The binder covered a largely helical surface of a DinB-like domain-containing protein from the Bacteroidota/Chlorobiota group. Aliphatic and aromatic side chains made up much of this surface, with charged residues and loops at its margins.

Target sequence: MHNYETLIVLQSSHMVLNRNLKDISHPESLVTPAQGGNSINWILGHIIVSRDDIRELIGLDKLYGEDMKMYQRGAEAVSTDKLMDFSKLLEMFNTGQNLLVDKLKETDLRGDNEKYRMVTFLAFHEAYHAGQTGILRRIIGKEGAIR

Starting sequence of the 94-residue minibinder: SDEEELAEEYGELMDEMIEIVEESDDPEEAREEIEELWEEVFPGNERAMMLKEAYLKLFEFVKAQPSEELRQEAFADAKAAAVFFLVQLFAAKQ

Computed backbone of the complex, before any changes:
């Protein structure tokens, strides 16, 4: 098995995200902090795009890249009616989990330090965003989901 | 157990980090203090330093929230998530 630390982080953030995003409706997913910042909708879409980058680095095709450009880093803001339905984003996120994990277990990145570092960075970047969803859940008025 | 001891140690680390973030008026000074704190706990550990950056960004986001009640609850949630990730990552190497 390869990529043990990255697998721990990605599987842990998958669990955290499913807990924090439970019972979040599409309108709730669009709520932003009063001082500005990203909605839960954008964060989950951005995580999906970032996982597509991991797929490419380990030799898989991207699952959703062309359809998800509004969620890429640096993308121009779009009106909320052009963002994807949140239940669809959750479906996409959960559908992509098993193939990514299985491919990472098989992929030897030893000898390619740049890819190893990029994959590791993207996993920790996701950990930051998973933590953000806990805060945004509270902003929506729900109780914390991680004990 | 080893996991309980790590969770307590990492909880103390997060408490110190949050205190530095909350009390600082100078982000660069806070970053330097936090870097020293993390280097003491995780000397020479590149992955720990990546997590440090992620959690610093998270705690700065929490600090920016307008409500003291929201900040207190959000810091507690952020701490719990951070401790969870640190224990998962480093307990397996013990």
């Amino acid at each position: 098995m390869h990529n043990y630390e990255t697998l721990i982080v990605l599987q842990s953030s998958h669990m955290v995200l499913n807990r924090n995003l439970k019972d979040i409706s599409h309108p709730e997913s669009l709520v932003t902090p009063a001082q500005g910042g990203n909605s839960i909708n954008w964060i989950l879409g951005h995580i999906i795009v970032s996982r597509d980058d991991i797929r490419e680095l380990i030799g898989l095709d991207k699952l959703y890249g062309e359809d998800m450009k509004m969620y890429q880093r640096g993308a121009e803001a779009v009106s909320t009616d052009k963002l994807m339905d949140f239940s669809k984003l959750l479906e996409m996120f959960n559908t992509g989990q098993n193939l990514l994990v299985d491919k990472l277990k098989e992929t030897d990145l030893r000898g390619d330090n740049e890819k190893y570092r990029m994959v590791t960075f993207l996993a920790f970047h996701e950990a930051y965003h998973a933590g953000q969803t806990g805060i945004l859940r509270r902003i929506i008025g729900k109780e914390g989901a991680i004990r | 157990s080893d996991e309980e001891e790590l969770a307590e140690e990492y909880g103390e680390l997060m408490d110190e980090m949050i205190e530095i973030v909350e009390e600082s008026d100078d982000p660069e000074e806070a970053r330097e203090e936090i870097e020293e704190l993390w280097e003491e706990v995780f000397p020479g550990n590149e992955r720990a330093m990546m997590l440090k950056e992620a959690y610093l960004k998270l705690f700065e986001f929490v600090k920016a929230q307008p409500s003291e009640e929201l900040r207190q609850e959000a810091f507690a949630d952020a701490k719990a998530a951070a401790v969870f990730f640190l224990v998962q990552l480093f307990a397996a190497k013990q």

Binder helix 3 lay across target F124, Y128 and I135, while helix 4 ran from target R138 past V16 and S12 to E5. All structures and binding outcomes described here were computed, and none was measured. Each variant was made from, and compared with, the best design so far, called the template.

## A74L in helix 4

Binder A74, which rested against target I135, was changed to leucine. The variant was predicted to be affinity-enhancing and became the template. L74 kept that contact and also reached target R138 and I139, probably burying more nonpolar surface. Elsewhere, the losses included a salt bridge from binder E46 to target R117 and a hydrogen bond from binder Q65 to target Q35.

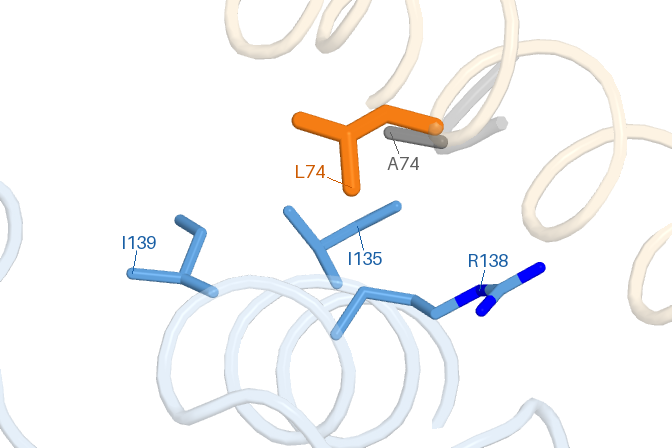
A74L is shown with the old side chain in gray, the new one in orange, and target I135, R138 and I139 in blue. The close-ups each come from a single predicted structure, whose polar contacts are dashed; the text follows the consensus of the predictions, so the two can differ.

## A81M in helix 4

Methionine replaced binder A81, which only grazed target I146. The computed verdict for binding was improvement, and the edit was carried forward. M81 lay against target G131, G134 and I146. Glycines leave shallow hollows on a helix face, and the long, flexible side chain plausibly filled space that alanine could not reach.

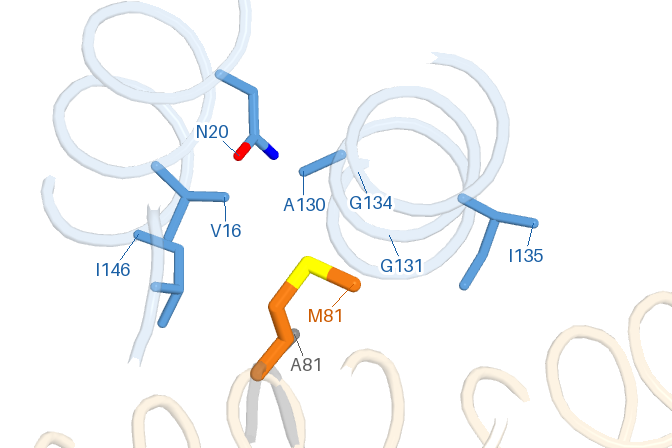
A81M is shown with target residues including G131, G134 and I146.

## P66N in the loop

Binder P66, between helices 3 and 4, had marginal contact with target Q35 and was changed to asparagine. Predicted binding deteriorated sharply. The binder could not be placed reliably, so no contacts were available to explain the result. The rigid proline may have helped set the turn between the two binding helices.

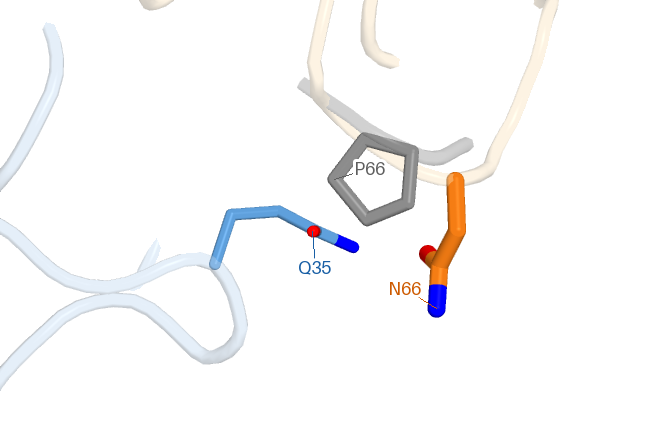
P66N is shown with target Q35.

## L58Q in helix 3

Glutamine replaced binder L58, which sat against target G131, Q132 and I135. The variant was predicted to be strongly affinity-lowering. Q58 still touched target G131 and I135 and hydrogen-bonded to the backbone of target Y128, while binder E73 lost its salt bridge to target R138. The new bond probably did not repay the cost of burying a polar amide.

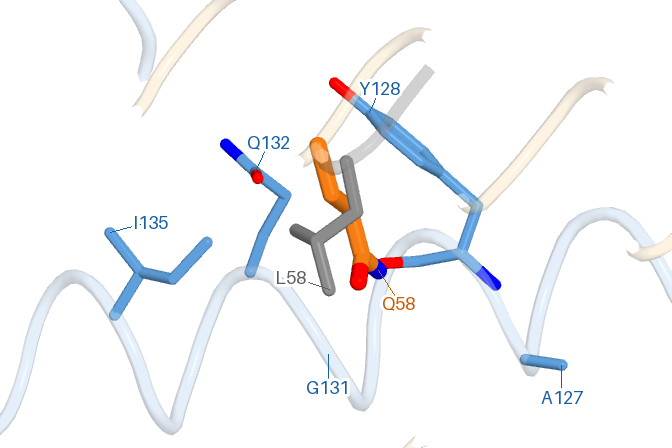
L58Q is shown with target A127, Y128, G131, Q132 and I135.

## A54P in helix 3

Binder A54, in contact with target Y128, was changed to proline. The modelled verdict for binding was severe impairment. P54 touched the same tyrosine, so the contacts did not explain the loss. Proline lacks the backbone amide hydrogen used in helical bonding and likely destabilized helix 3.

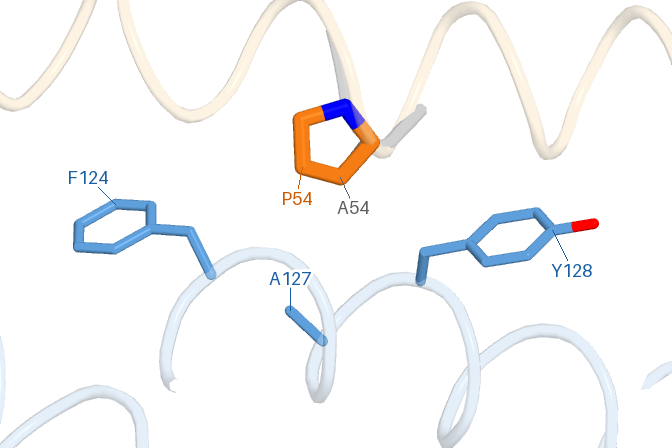
A54P is shown with target F124, A127 and Y128.

## R47A in helix 3

Alanine replaced binder R47, which touched target E5, T120 and F124 and hydrogen-bonded to target Y116. Predicted binding improved, and this variant became the template. A47 retained only target E5 and F124, so added contact was not the explanation. Alanine favors helices and may have avoided the cost of confining a long, charged side chain beside an aromatic ring.

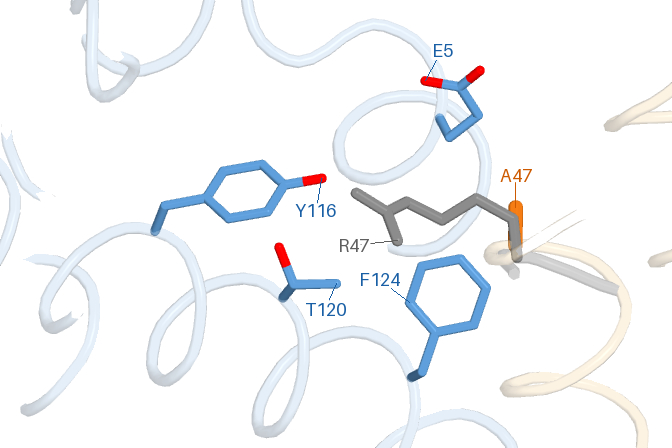
R47A is shown with target E5, Y116, T120 and F124.

## A78Y in helix 4

Binder A78, which lightly brushed target I135, was changed to tyrosine. The prediction classed this variant as strongly affinity-lowering. No trustworthy model of the complex emerged. Sparse contact need not mean spare room, and the ring may have been too large for the gap.

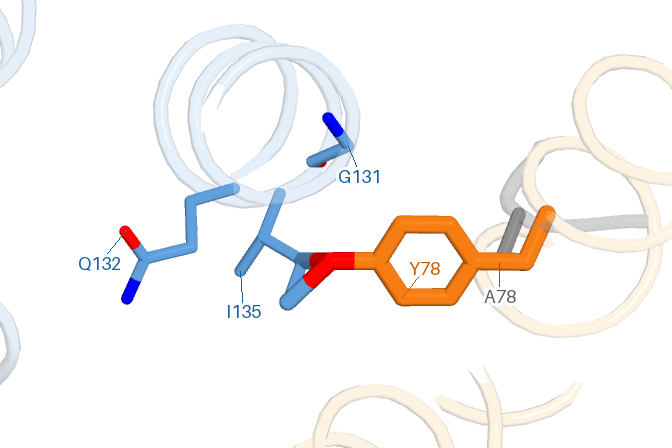
A78Y is shown with target G131, Q132 and I135.

## F84L in helix 4

Leucine replaced binder F84, which covered target S12, M15 and V16. The computed verdict for binding was essentially no change, and the template kept phenylalanine. L84 held target M15 and V16 and exchanged S12 for I146, suggesting that this greasy patch did not require an aromatic ring.

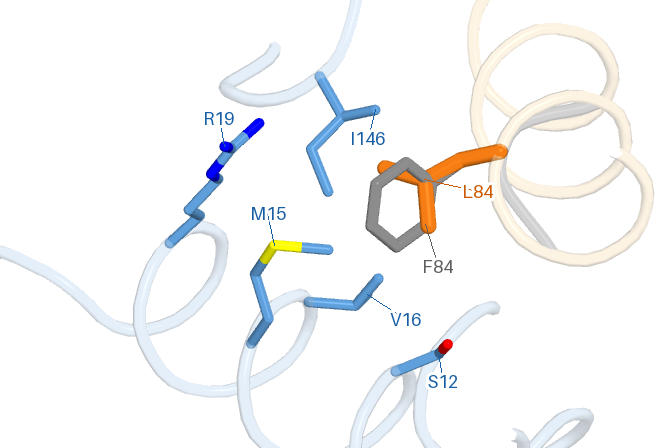
F84L is shown with target S12, M15, V16, R19 and I146.

## L58H in helix 3

Binder L58, which in the current template met target Y128, G131 and Q132, was changed to histidine. Predicted binding deteriorated greatly. H58 made no consistent contact, the binder shifted, and its A47 lost touch with target E5. A rigid, polar ring apparently suited this site poorly, in line with the glutamine result.

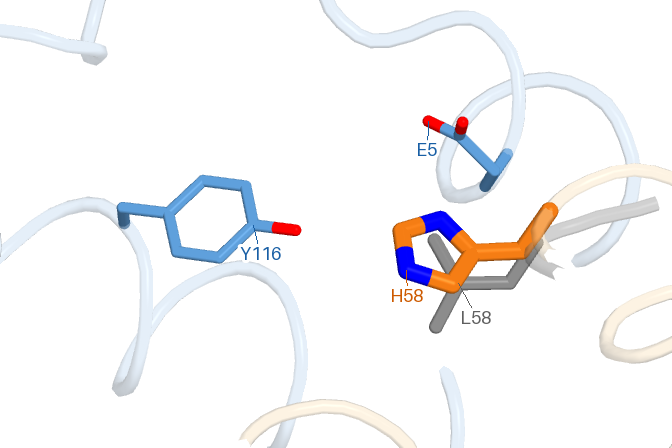
L58H is shown with target E5 and Y116, the old binder being superimposed on the new pose.

## L58P in helix 3

Proline next replaced the same binder leucine, which faced target Y128, G131 and Q132. The variant was predicted to be strongly affinity-lowering. No dependable binding arrangement was obtained. Proline probably both removed the leucine's nonpolar packing and distorted the helix.

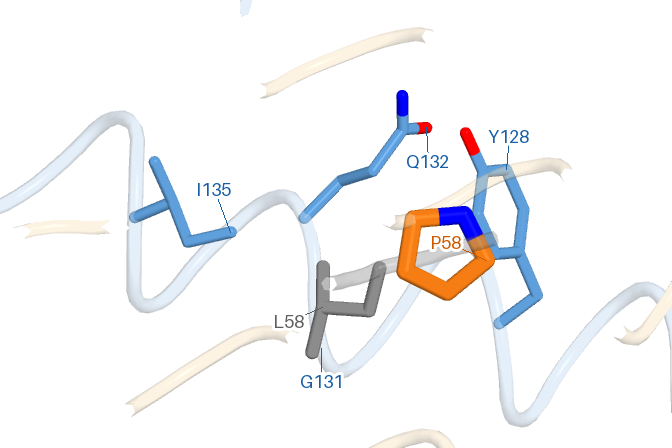
L58P is shown with target Y128, G131, Q132 and I135.

## D77E in helix 4

Binder D77, salt-bridged to target R138, was lengthened to glutamate. The modelled verdict for binding was no appreciable change, and the edit was not retained. E77 lay against target G134, I135 and R138 without the salt bridge. Binder L74 gained target I139, while binder A80 lost target R147. These gains and losses may have roughly cancelled.

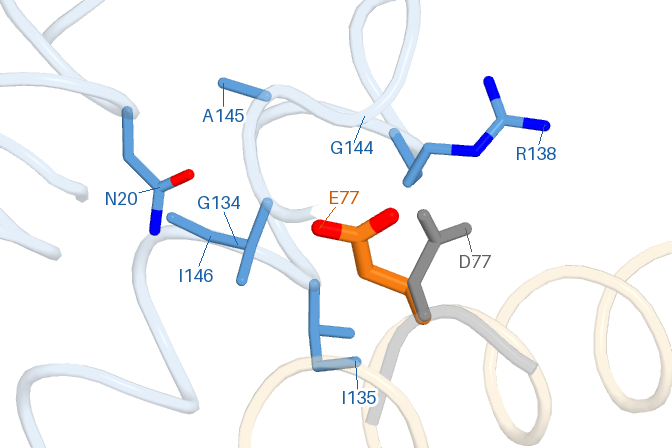
D77E is shown with target residues including G134, I135 and R138.

## K93Q near the C-terminus

Glutamine replaced binder K93, which formed a salt bridge with target E5 and met target Y4 through packing and a backbone hydrogen bond. Predicted binding remained comparable, and the template was unchanged. Q93 only skimmed both residues, suggesting that these interactions at a probably mobile chain end contributed little.

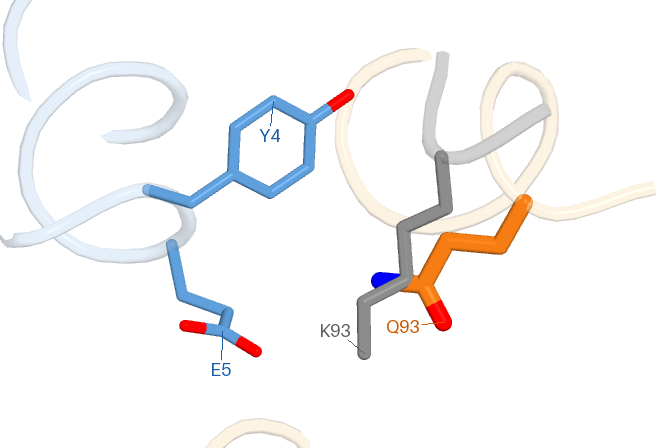
K93Q is shown with target Y4 and E5.

## A78F in helix 4

Binder A78, at the edge of contact with target I135, was changed to phenylalanine. The prediction marked the variant as strongly affinity-lowering. F78 found no stable partner on the target, and binder M81 lost target G134. Because both aromatic residues fared badly here, bulk was a likelier cause than the tyrosine hydroxyl.

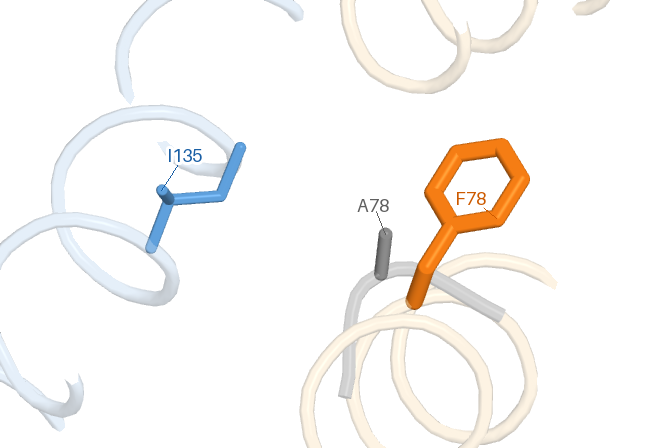
A78F is shown with target I135.

## Q88M in helix 4

Methionine replaced binder Q88, which scarcely reached target I8 and S12. The computed verdict for binding was little or no change, and glutamine stayed. M88 was just as loosely engaged with those residues, so the added hydrophobicity apparently buried little new surface.

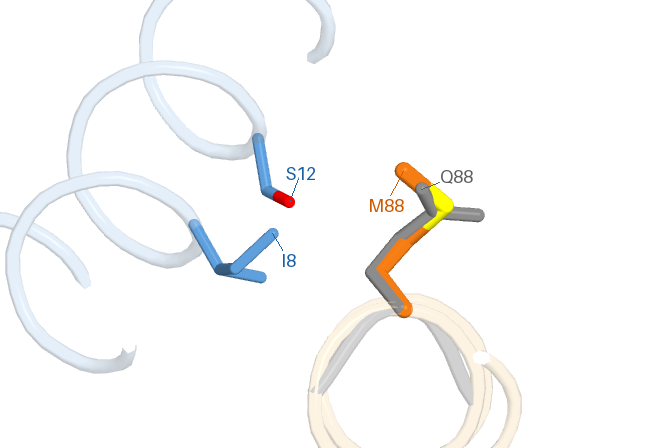
Q88M is shown with target I8 and S12.

## K93Y near the C-terminus

Binder K93, the partner of target Y4 and E5, was changed to tyrosine. Predicted binding remained comparable, and the edit was not carried forward. Y93 kept only a glancing contact with target E5. As with glutamine, the lysine's salt bridge appeared dispensable.

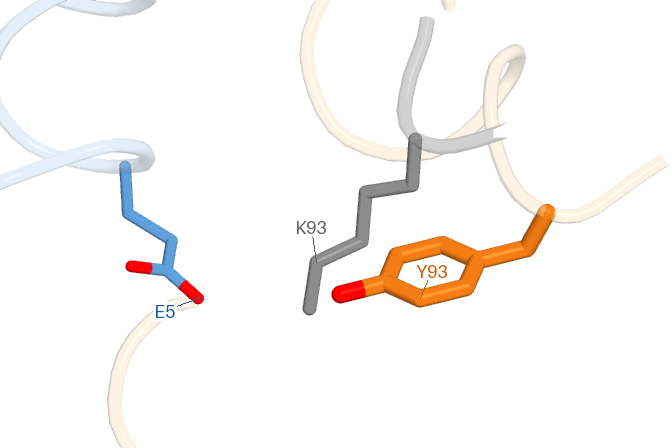
K93Y is shown with target E5, the old binder being superimposed on the new pose.

## F84M in helix 4

Methionine replaced binder F84 over target S12, M15 and V16. The variant was predicted to be affinity-lowering. M84 kept target M15 and V16 but lost S12, and binder F61 lost target P33. Leucine had given up target S12 without penalty, so the difference may reflect methionine's greater flexibility or the absence of a compensating contact with target I146.

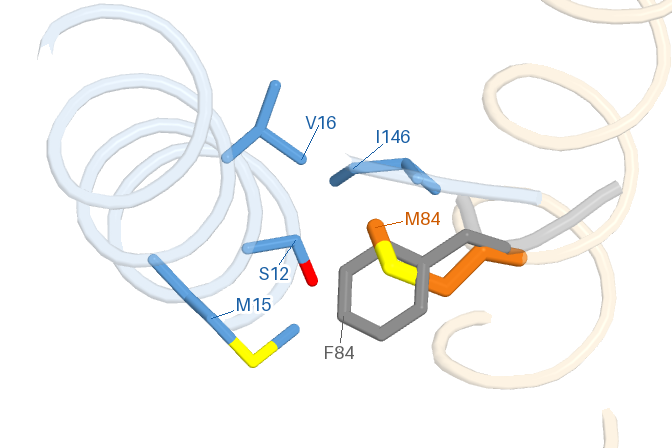
F84M is shown with target S12, M15, V16 and I146.

## A80P in helix 4

Binder A80, which leaned on target R147, was changed to proline. The modelled verdict for binding was severe impairment. The binder moved on the target, leaving P80 in faint contact with target I146. A proline in mid-helix probably disturbed the segment that presented binder M81, F84 and F85.

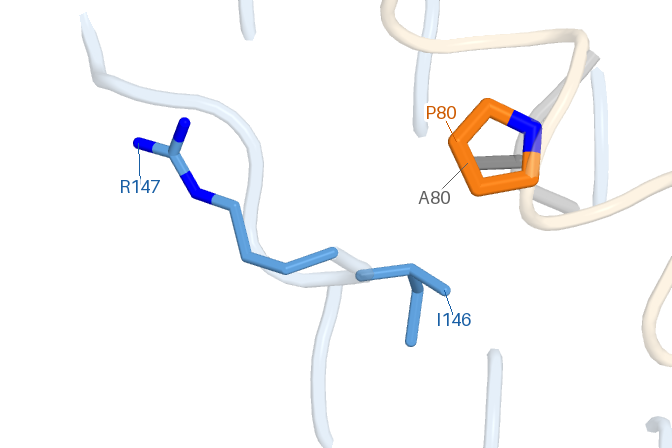
A80P is shown with target I146 and R147.

## F84Q in helix 4

Binder F84, seated on target S12, M15 and V16, was changed to glutamine. Predicted binding deteriorated sharply. Q84 made only tenuous contact with target M15, V16, R19 and I146. A polar amide was probably a poor match for this mostly nonpolar patch, where leucine and even methionine had fared better.

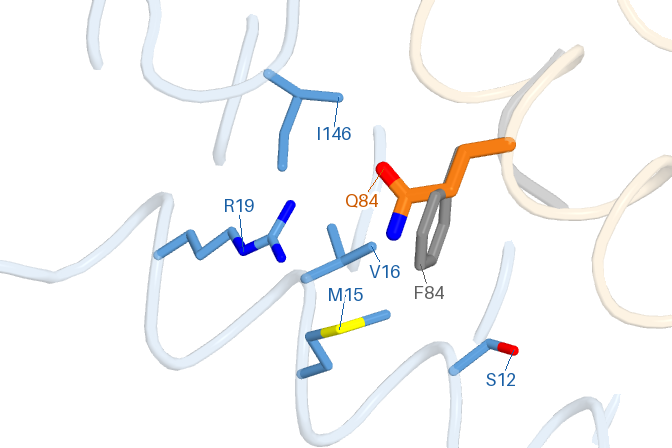
F84Q is shown with target S12, M15, V16, R19 and I146.

## The resulting design and its interface

The best design was A74L+A81M+R47A. It was predicted to bind far better than the starting design, and its interface was modelled with confidence.

Final sequence: SDEEELAEEYGELMDEMIEIVEESDDPEEAREEIEELWEEVFPGNEAAMMLKEAYLKLFEFVKAQPSEELRQELFADAKAMAVFFLVQLFAAKQ

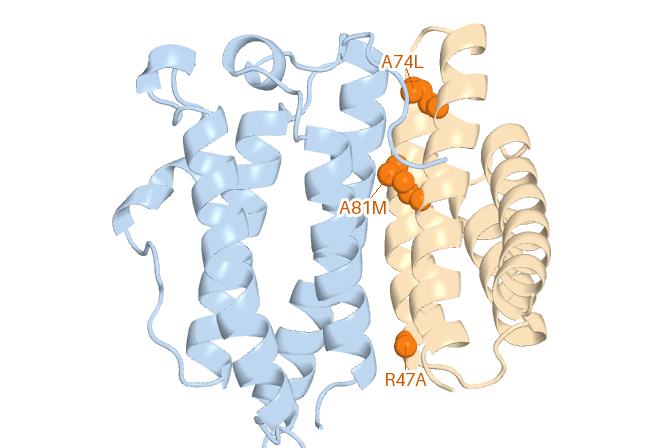
The final complex is shown with the target in pale blue, the binder in pale orange, and the side chains that differ from the start as orange spheres.

The predictions favored nonpolar side chains along the target helix bearing G131, G134 and I135: leucine at binder positions 58 and 74, and methionine at 81 to reach over the glycines. Binder position 84, over target M15 and V16, did best with phenylalanine or leucine. Alanine was preferred to arginine at binder position 47 and to aromatic residues at 78.

Binder M50 and L51 on target F124, binder F61 and V62 on target I135, and binder F85 around target V16 and A127 also supplied nonpolar packing in the model, although none was varied. Either acidic residue served at binder position 77 beside target R138, and binder positions 88 and 93 tolerated the edits tried.

The predictions disfavored polar side chains at binder positions 58 and 84, aromatic bulk at 78 and, less severely, methionine at 84. They also favored keeping proline in the binder's loop at 66 and avoiding it in the binding helices, as at 54, 58 and 80.